# Nanobody substitutions against the Death on curing protein

The target is the Death on curing protein from Micromonosporaceae: MTRFWPDAEDLLLLLSGSTASRTIVRDGGILFAAAARPHAHLLDGRVYPTPIDRAAALLHAIMVWRPLDMWNASLGWMAADVCLERSGLVLDMPAKERMALTDAMASGEVDSVDEIALRLSPYLGMPA

The starting nanobody, numbered sequentially like the target: EVQLVESGGGLVQAGGSLRLSCVASGITGDLAFVAWYRQPPGNERDWVATIGKGKTLYADSVKGRFTVSRDNAKNTLYLQMNSLEPEDTATYYCWDIVRQIWGQGTLVTVSS

Predicted complex (target, then binder):
């Protein structure tokens, strides 16, 4: 089996079944690009080598490239959660901290996948 | 098998310094996203710092006093703890986030 999560349809399914009755996709090409980003490979291997890097890249793409007309922040965080959970990692990041990082990405204060990944790390510690 | 082993803990007077080590064995490739945690007596584990691919993030309570460094040749992370306070008393653990592996812990006691 070689299908990797996510593809563009996987991202749309995160928004619940109601998205099938109306569409909020602003740019389908950007949606496909965002879904593809964590899977990127160059000659010597994965561009995003850890699950944390992949989730950060996915979150950044959705948040900043805005594939939807609305709810990009919600989609971005749900996608990041699922991406990490599929690798056995639970992101226990409070809504307040998620909002702060969202604002930092929107303003350009944080614009690197490496920095985003690092900021997720305190909330990926061992659960009890 | 991958293992993390902490060392360097002990008894130190307030205001003193200690350097902890976390030695990784059985690792293929670079360590990425390794964190230091501490567990004060009778309390839950608290995050202290994480080193990523080259940068380090610190908890506010230790920022400016603690420094993480890496020696890739020895597969070792260090936690340099300066200006220690009694509140820093805890068992310190290293944690490989991606591999979900804890070390055994090393006890640091800071006396008044």
């Amino acid at each position: 089996m070689t299908r990797f999560w996510p593809d563009a349809e996987d991202l749309l399914l995160l928004l619940s079944g109601s998205t099938a009755s109306r569409t909020i996709v602003r740019d389908g090409g950007i949606l496909f690009a965002a879904a593809a980003r964590p899977h990127a490979h160059l000659l010597d291997g994965r561009v995003y080598p850890t699950p944390i890097d992949r989730a950060a890249a996915l979150l950044h793409a959705i948040m900043v490239w805005r594939p939807l007309d609305m709810w990009n922040a919600s989609l971005g965080w749900m996608a990041a959660d699922v991406c990490l959970e599929r690798s056995g990692l639970v992101l226990d990041m409070p809504a307040k901290e998620r909002m702060a990082l969202t604002d930092a990405m929107a303003s350009g204060e944080v614009d690197s996948v490496d920095e985003i990944a690092l900021r997720l790390s305190p909330y990926l510690g061992m659960p009890a | 098998e991958v293992q993390l082993v902490e060392s360097g803990g002990g008894l130190v007077q307030a205001g003193g310094s200690l350097r902890l080590s976390c030695v990784a064995s059985g690792i293929t490739g670079d360590l990425a996203f390794v964190a230091w945690y501490r567990q004060p007596p009778g309390n839950e584990r608290d995050w202290v710092a994480t080193i990523g691919k080259g940068k380090t993030l610190y908890a506010d309570s230790v920022k400016g006093r603690f420094t993480v460094s890496r020696d890739n040749a020895k597969n070792t992370l260090y936690l340099q703890m300066n200006s220690l306070e009694p509140e820093d008393t805890a068992t310190y653990y290293c944690w490989d986030i991606v591999r979900q592996i804890w070390g055994q812990g090393t006890l640091v006691t800071v006396s008044s």

All structures and binding effects here are computed predictions, not laboratory measurements.

## Step 1: lysine 55 to glycine

The binder's Lys55, in CDR2, only grazes target Glu115 and Leu118. For this binder, changing it to glycine is predicted to help binding greatly, and the variant becomes the running best.

Gly55 still brushes Leu118, while binder Lys53 gains packing against target Asp114. Removing the side chain may let the loop settle more comfortably.

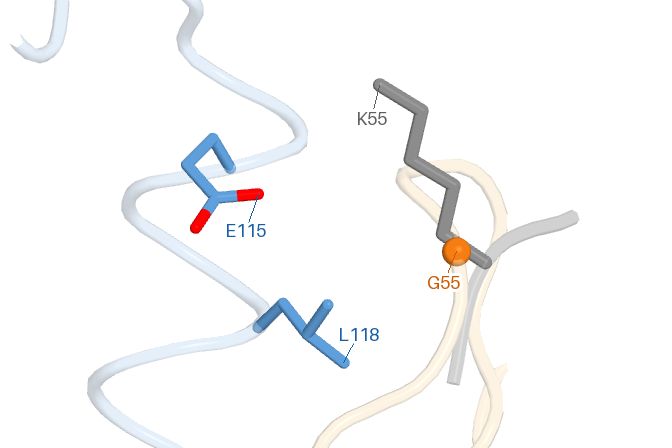
Lysine 55 to glycine near target Glu115 and Leu118, with the old side chain gray, the new one orange and target residues blue. Only one of the repeated predictions is pictured each time, with dashes for its possible hydrogen bonds; the discussion ignores those that don't recur across predictions.

## Step 2: lysine 53 to arginine, leucine 57 to tyrosine

In CDR2, Lys53 forms a salt bridge with target Asp114, and Leu57 rests on target Leu118 and Pro122. Binding is evaluated for arginine and tyrosine together, which help it in the model. Both carry forward.

Arg53 trades Asp114 for packing on target Pro49 and Asp53, and Tyr57 adds target Arg119. Binder Phe33 gains target Thr50 and Asp53, and binder Trp95 hydrogen-bonds to the target's Leu124 backbone. Broader coverage probably helps, though neither substitution can be credited alone.

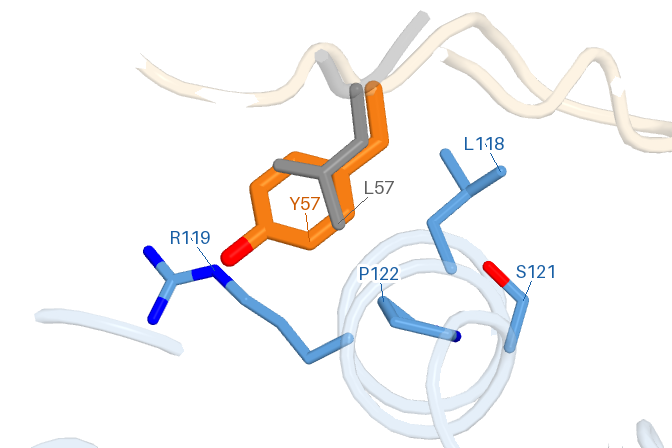
Leucine 57 to tyrosine, with target Leu118, Arg119, Ser121 and Pro122.

## Step 3: threonine 50 to aspartate

The binder's Thr50, in CDR2, packs against target Leu118 and Ser121 and hydrogen-bonds to that serine. Looking at aspartate here, the predicted binding verdict is strongly unfavorable.

No reliable pose emerges, and threonine stays. Burying a charge beside a leucine is probably costly, as may be losing threonine's particular shape.

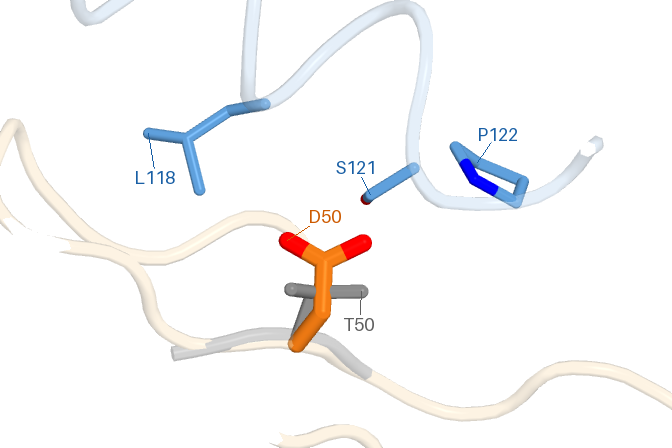
Threonine 50 to aspartate, overlaid on the earlier pose, with target Leu118, Ser121 and Pro122.

## Step 4: glycine 55 to tyrosine

The binder's Gly55 makes only glancing contact with target Leu118. What the tyrosine variant does to predicted binding, relative to the running best, is reduce it sharply.

Tyr55 and binder Phe33 both gain packing on Leu118, so more contact need not mean a better design. Since glycine also outperforms lysine, the loop may need its small size or backbone freedom. Glycine stays.

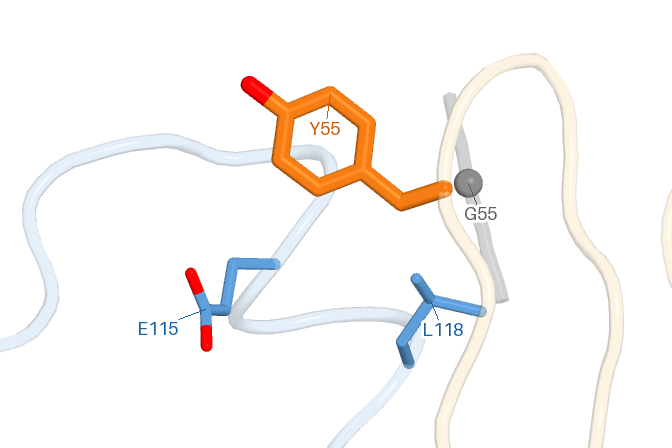
Glycine 55 to tyrosine, with target Glu115 and Leu118.

## Step 5: threonine 50 to tyrosine, arginine 53 to serine

Binder Thr50 sits against target Leu118 and Ser121, and binder Arg53 against target Pro49 and Asp53. For this pair of substitutions, the model expects binding to fall steeply.

The variant cannot be placed with confidence and is dropped. Tyrosine may overfill threonine's space, while serine lacks arginine's reach and charge; either could be responsible.

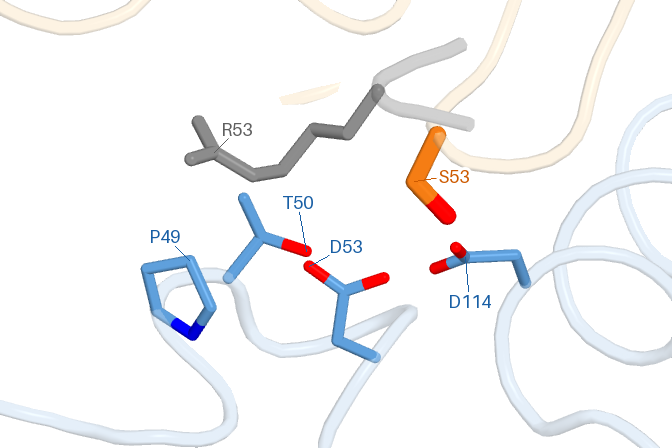
Arginine 53 to serine, overlaid on the earlier pose, with target Pro49, Thr50, Asp53 and Asp114.

## Step 6: phenylalanine 33 to histidine, threonine 50 to aspartate

Phe33, in CDR1, covers target Thr50, Ile52, Asp53 and Ala117, while the binder's own Thr50 hydrogen-bonds to target Ser121. For this variant, the modelled interface binds far worse.

The pose is uncertain, and neither substitution is kept. Aspartate alone has the same effect in step 3, so this reveals little about histidine.

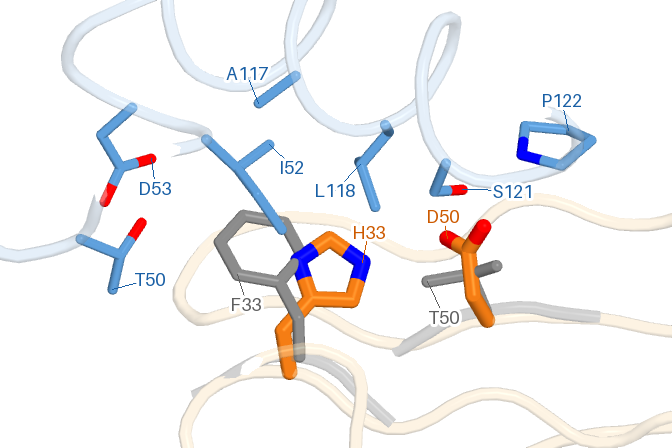
Phenylalanine 33 to histidine and threonine 50 to aspartate, overlaid on the earlier pose, with target residues including Ile52, Asp53, Leu118 and Ser121.

## Step 7: phenylalanine 33 to tryptophan, glycine 52 to leucine

Binder Phe33 lies on the target patch around Ile52, and Gly52, in CDR2, just reaches target Leu118. For this binder, enlarging both is predicted to hinder binding severely.

No dependable pose is found, and the running best stands. Crowding is plausible, but this step cannot say which side chain causes it.

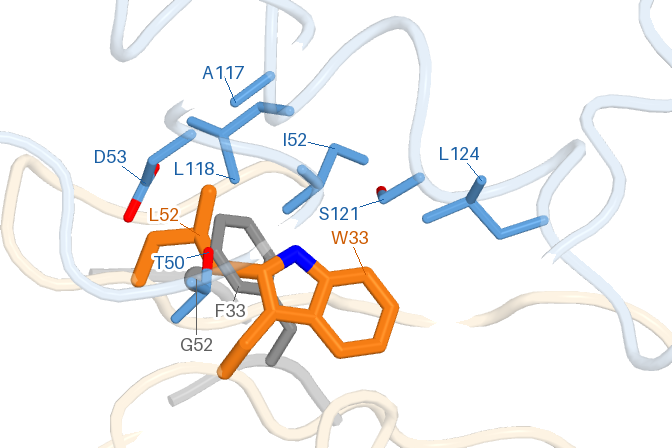
Phenylalanine 33 to tryptophan and glycine 52 to leucine, with target residues including Ile52, Ala117 and Leu118.

## Step 8: isoleucine 51 to leucine, isoleucine 97 to leucine

Ile51, in CDR2, skims target Leu118, while Ile97, in CDR3, packs against target Ile52, Ser121 and Leu124. Binding is evaluated for the two leucines, which neither help nor hurt appreciably in the prediction.

Leu51 makes no lasting contact, and Leu97 loses Ile52. The hydrogen bond to the target's Leu124 backbone passes from binder Trp95 to Gln100. Similar size and hydrophobicity probably explain the tolerance. The isoleucines stay.

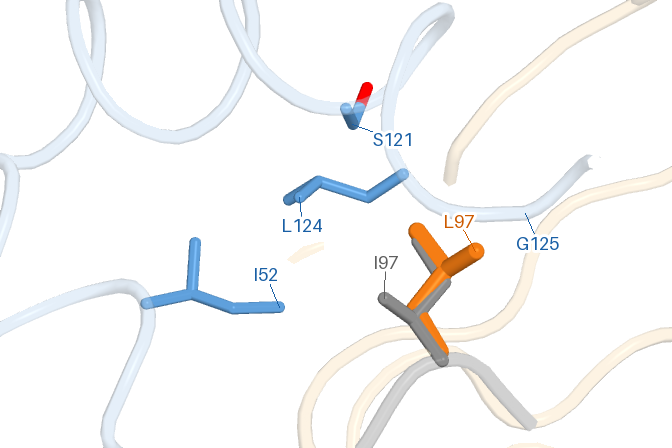
Isoleucine 97 to leucine, with target Ile52, Ser121, Leu124 and Gly125.

## Step 9: tyrosine 57 to glutamine, isoleucine 97 to tryptophan

Binder Tyr57 spans target Leu118, Arg119 and Pro122, and binder Ile97 meets target Ile52, Ser121 and Leu124. Looking at these substitutions together, the computed binding verdict is heavily unfavorable.

Gln57 keeps only Leu118, and Trp97 exchanges Ser121 for target Leu89. Binder Phe33 and Arg53 also lose some partners while other contacts form. Lost ring packing or a shift forced by tryptophan could be the cause. Neither is kept.

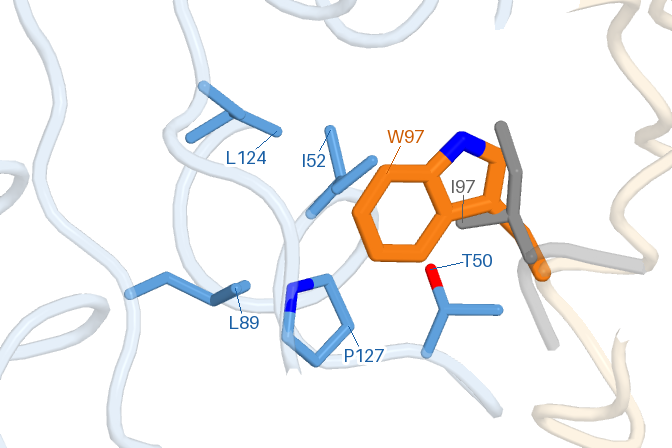
Isoleucine 97 to tryptophan, with the old binder overlaid on the new pose, near target Ile52, Leu89 and Leu124.

## Step 10: glycine 55 to phenylalanine, tryptophan 95 to phenylalanine

Binder Gly55 brushes target Leu118. Trp95, in CDR3, packs on target Gly125 and hydrogen-bonds to the Leu124 backbone. What the double phenylalanine variant does to modelled binding is reduce it greatly.

Phe55 touches target Asp114, Glu115 and Leu118, while Phe95 keeps Gly125 but cannot donate the hydrogen bond. Step 4 makes the ring at position 55 the likelier cause. The running best is unchanged.

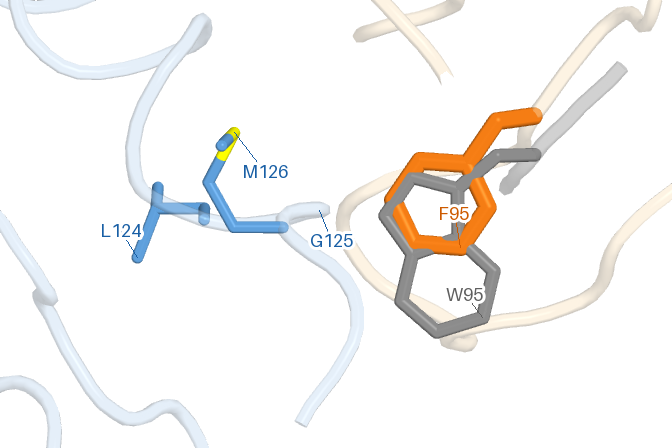
Tryptophan 95 to phenylalanine, with target Leu124, Gly125 and Met126.

## Step 11: phenylalanine 33 to leucine, threonine 56 to lysine

Binder Phe33 contacts target Thr50, Ile52, Asp53 and Ala117, whereas Thr56, in CDR2, hardly meets target Leu118. For this pair, the model expects binding to fall.

Leu33 retains only Ile52, Lys56 remains peripheral, and binder Arg53 loses target Pro49. The missing ring is the likelier explanation, though it is not tested alone. Both substitutions are dropped.

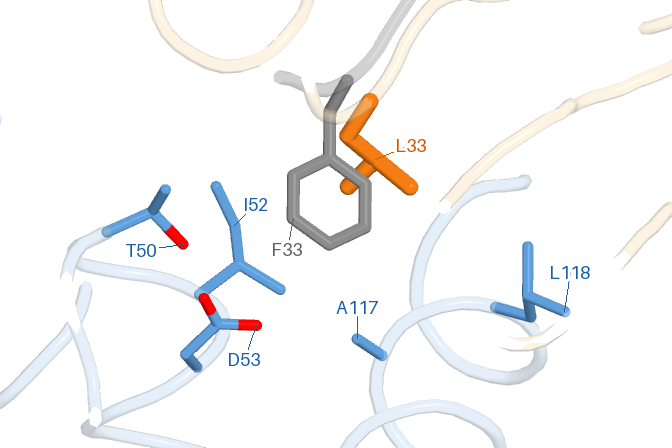
Phenylalanine 33 to leucine, with target Thr50, Ile52, Asp53, Ala117 and Leu118.

## Step 12: tryptophan 95 to threonine

The binder's Trp95 engages the target's Leu124 backbone and Gly125. For the threonine variant, the predicted interface binds about the same.

Thr95 has no steady partner, but other binder residues seem to compensate: Gln100 bonds to the Leu124 backbone, Trp102 packs on Gly125, and Val98 reaches target Ile52. This further implicates position 55 in step 10. Tryptophan stays.

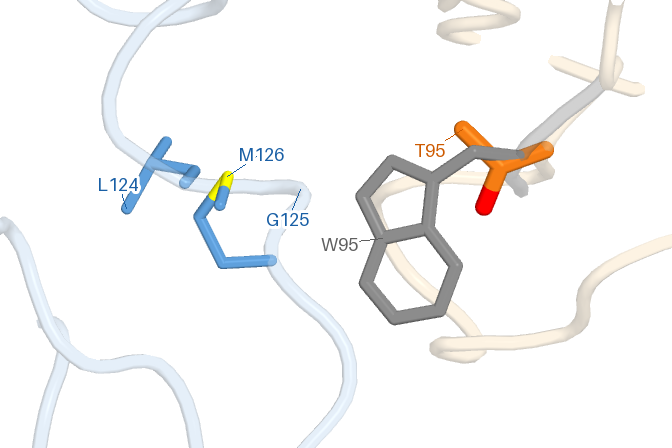
Tryptophan 95 to threonine, with target Leu124, Gly125 and Met126.

## Step 13: alanine 32 to serine

Ala32, in CDR1, lightly touches the target's Thr50. For this binder, serine is predicted to be essentially binding-neutral.

The contact remains just as faint, so the added hydroxyl apparently finds little to do. Alanine stays.

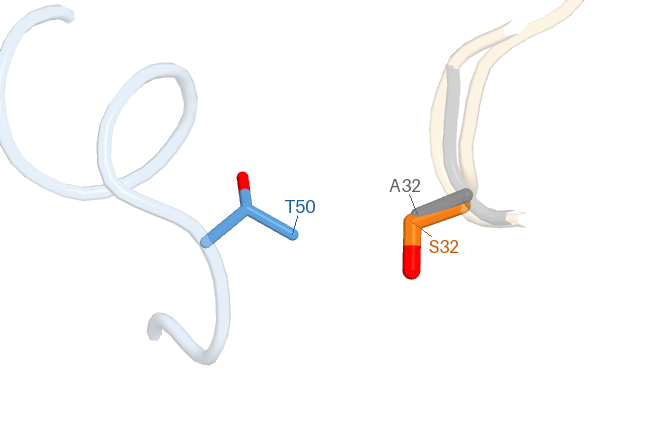
Alanine 32 to serine, beside target Thr50.

## Step 14: threonine 50 to glutamine

The binder's Thr50 packs on target Leu118 and bonds to target Ser121. Binding is evaluated for glutamine, which hurts it badly in the model.

No trustworthy pose results, and threonine remains. Glutamine is uncharged, so aspartate's charge is probably not the whole story: the site appears to need threonine's compact pairing of methyl and hydroxyl.

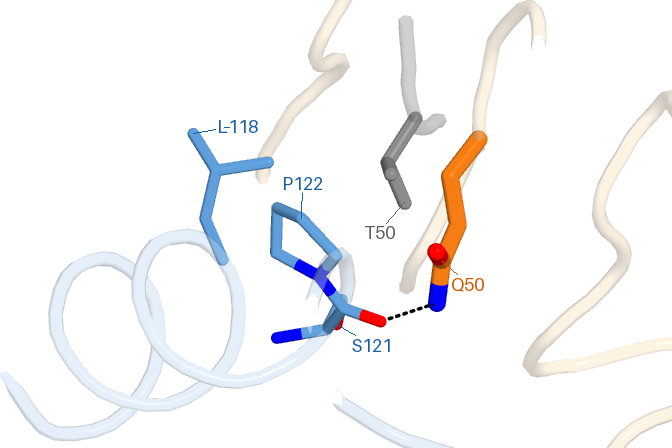
Threonine 50 to glutamine, with target Leu118, Ser121 and Pro122.

## Step 15: phenylalanine 33 to tryptophan, threonine 56 to alanine

Binder Phe33 covers target Thr50, Ile52, Asp53 and Ala117, and binder Thr56 grazes target Leu118. Looking at tryptophan with alanine, the predicted binding verdict is neutral.

Trp33 keeps those partners, adds Leu118 and hydrogen-bonds to target Thr50, but the binder's Thr50 loses its Leu118 packing. Ala56 stays peripheral. Neither is adopted, though tryptophan's fit here points to leucine 52 as the trouble in step 7.

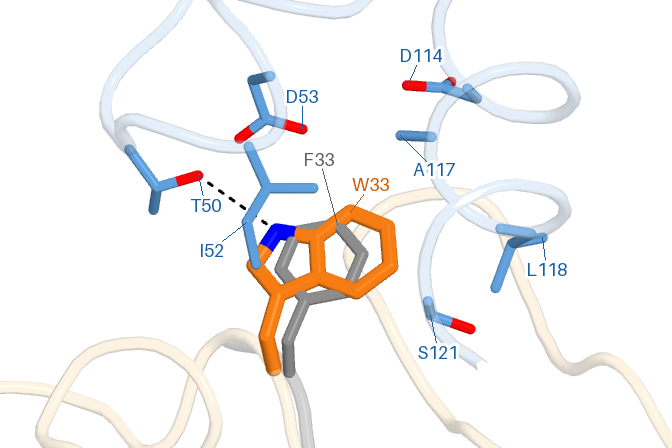
Phenylalanine 33 to tryptophan, with target residues including Thr50, Ile52, Asp53 and Leu118.

## Step 16: phenylalanine 33 to tyrosine, glycine 54 to lysine

Binder Phe33 packs on target Asp53 and its neighbors without hydrogen bonding, and Gly54, in CDR2, skims target Asp114. What this variant does to predicted binding, relative to the running best, is improve it. Both substitutions are kept.

Tyr33 gives up target Thr50 but holds Ile52 and Ala117 and hydrogen-bonds to Asp53. Lys54 packs against Asp114, and binder Val98 gains target Ile52. A hydroxyl and a positive charge plausibly suit these acidic residues, though their contributions are not separated.

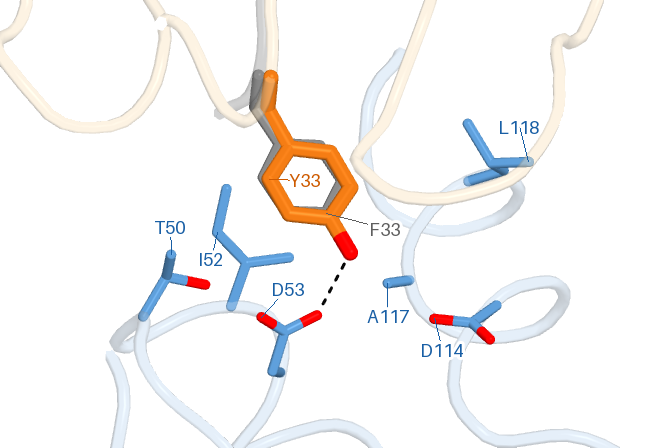
Phenylalanine 33 to tyrosine, with target residues including Ile52, Asp53, Asp114 and Ala117.

## The final design and what the target wants

The overall best combines the substitutions of steps 1, 2 and 16: EVQLVESGGGLVQAGGSLRLSCVASGITGDLAYVAWYRQPPGNERDWVATIGRKGTYYADSVKGRFTVSRDNAKNTLYLQMNSLEPEDTATYYCWDIVRQIWGQGTLVTVSS

It has a confidently modelled interface and is predicted to bind far better than the starting nanobody.

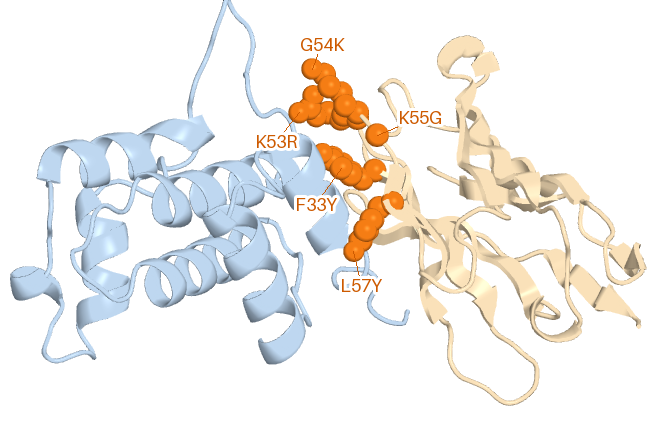
The final complex, with the target pale blue, the binder pale orange and side chains that differ from the start as orange spheres.

The predictions favor an aromatic ring at binder position 33, over target Ile52 and Ala117, with tyrosine adding a hydrogen bond to Asp53. They favor positive side chains near the target's acids: binder Arg53 ends in a salt bridge with Asp53, and Lys54 lies against Asp114. Along the target's Leu118 to Pro122 stretch, they favor threonine at binder position 50, bonded to Ser121, tyrosine at 57 and glycine at 55.

A medium-sized hydrophobic residue suits binder position 97, against target Leu124. Framework Trp47 rests on target Pro122, while framework Tyr37 and Trp102 hydrogen-bond to the backbone of that target loop. Binder positions 32 and 95 tolerate some change.

The predictions argue most clearly against replacing binder Thr50 or putting a ring at 55. With less certainty, since these substitutions come in pairs, they also disfavor bulk at 52 or 97 and losing the rings at 33 or 57.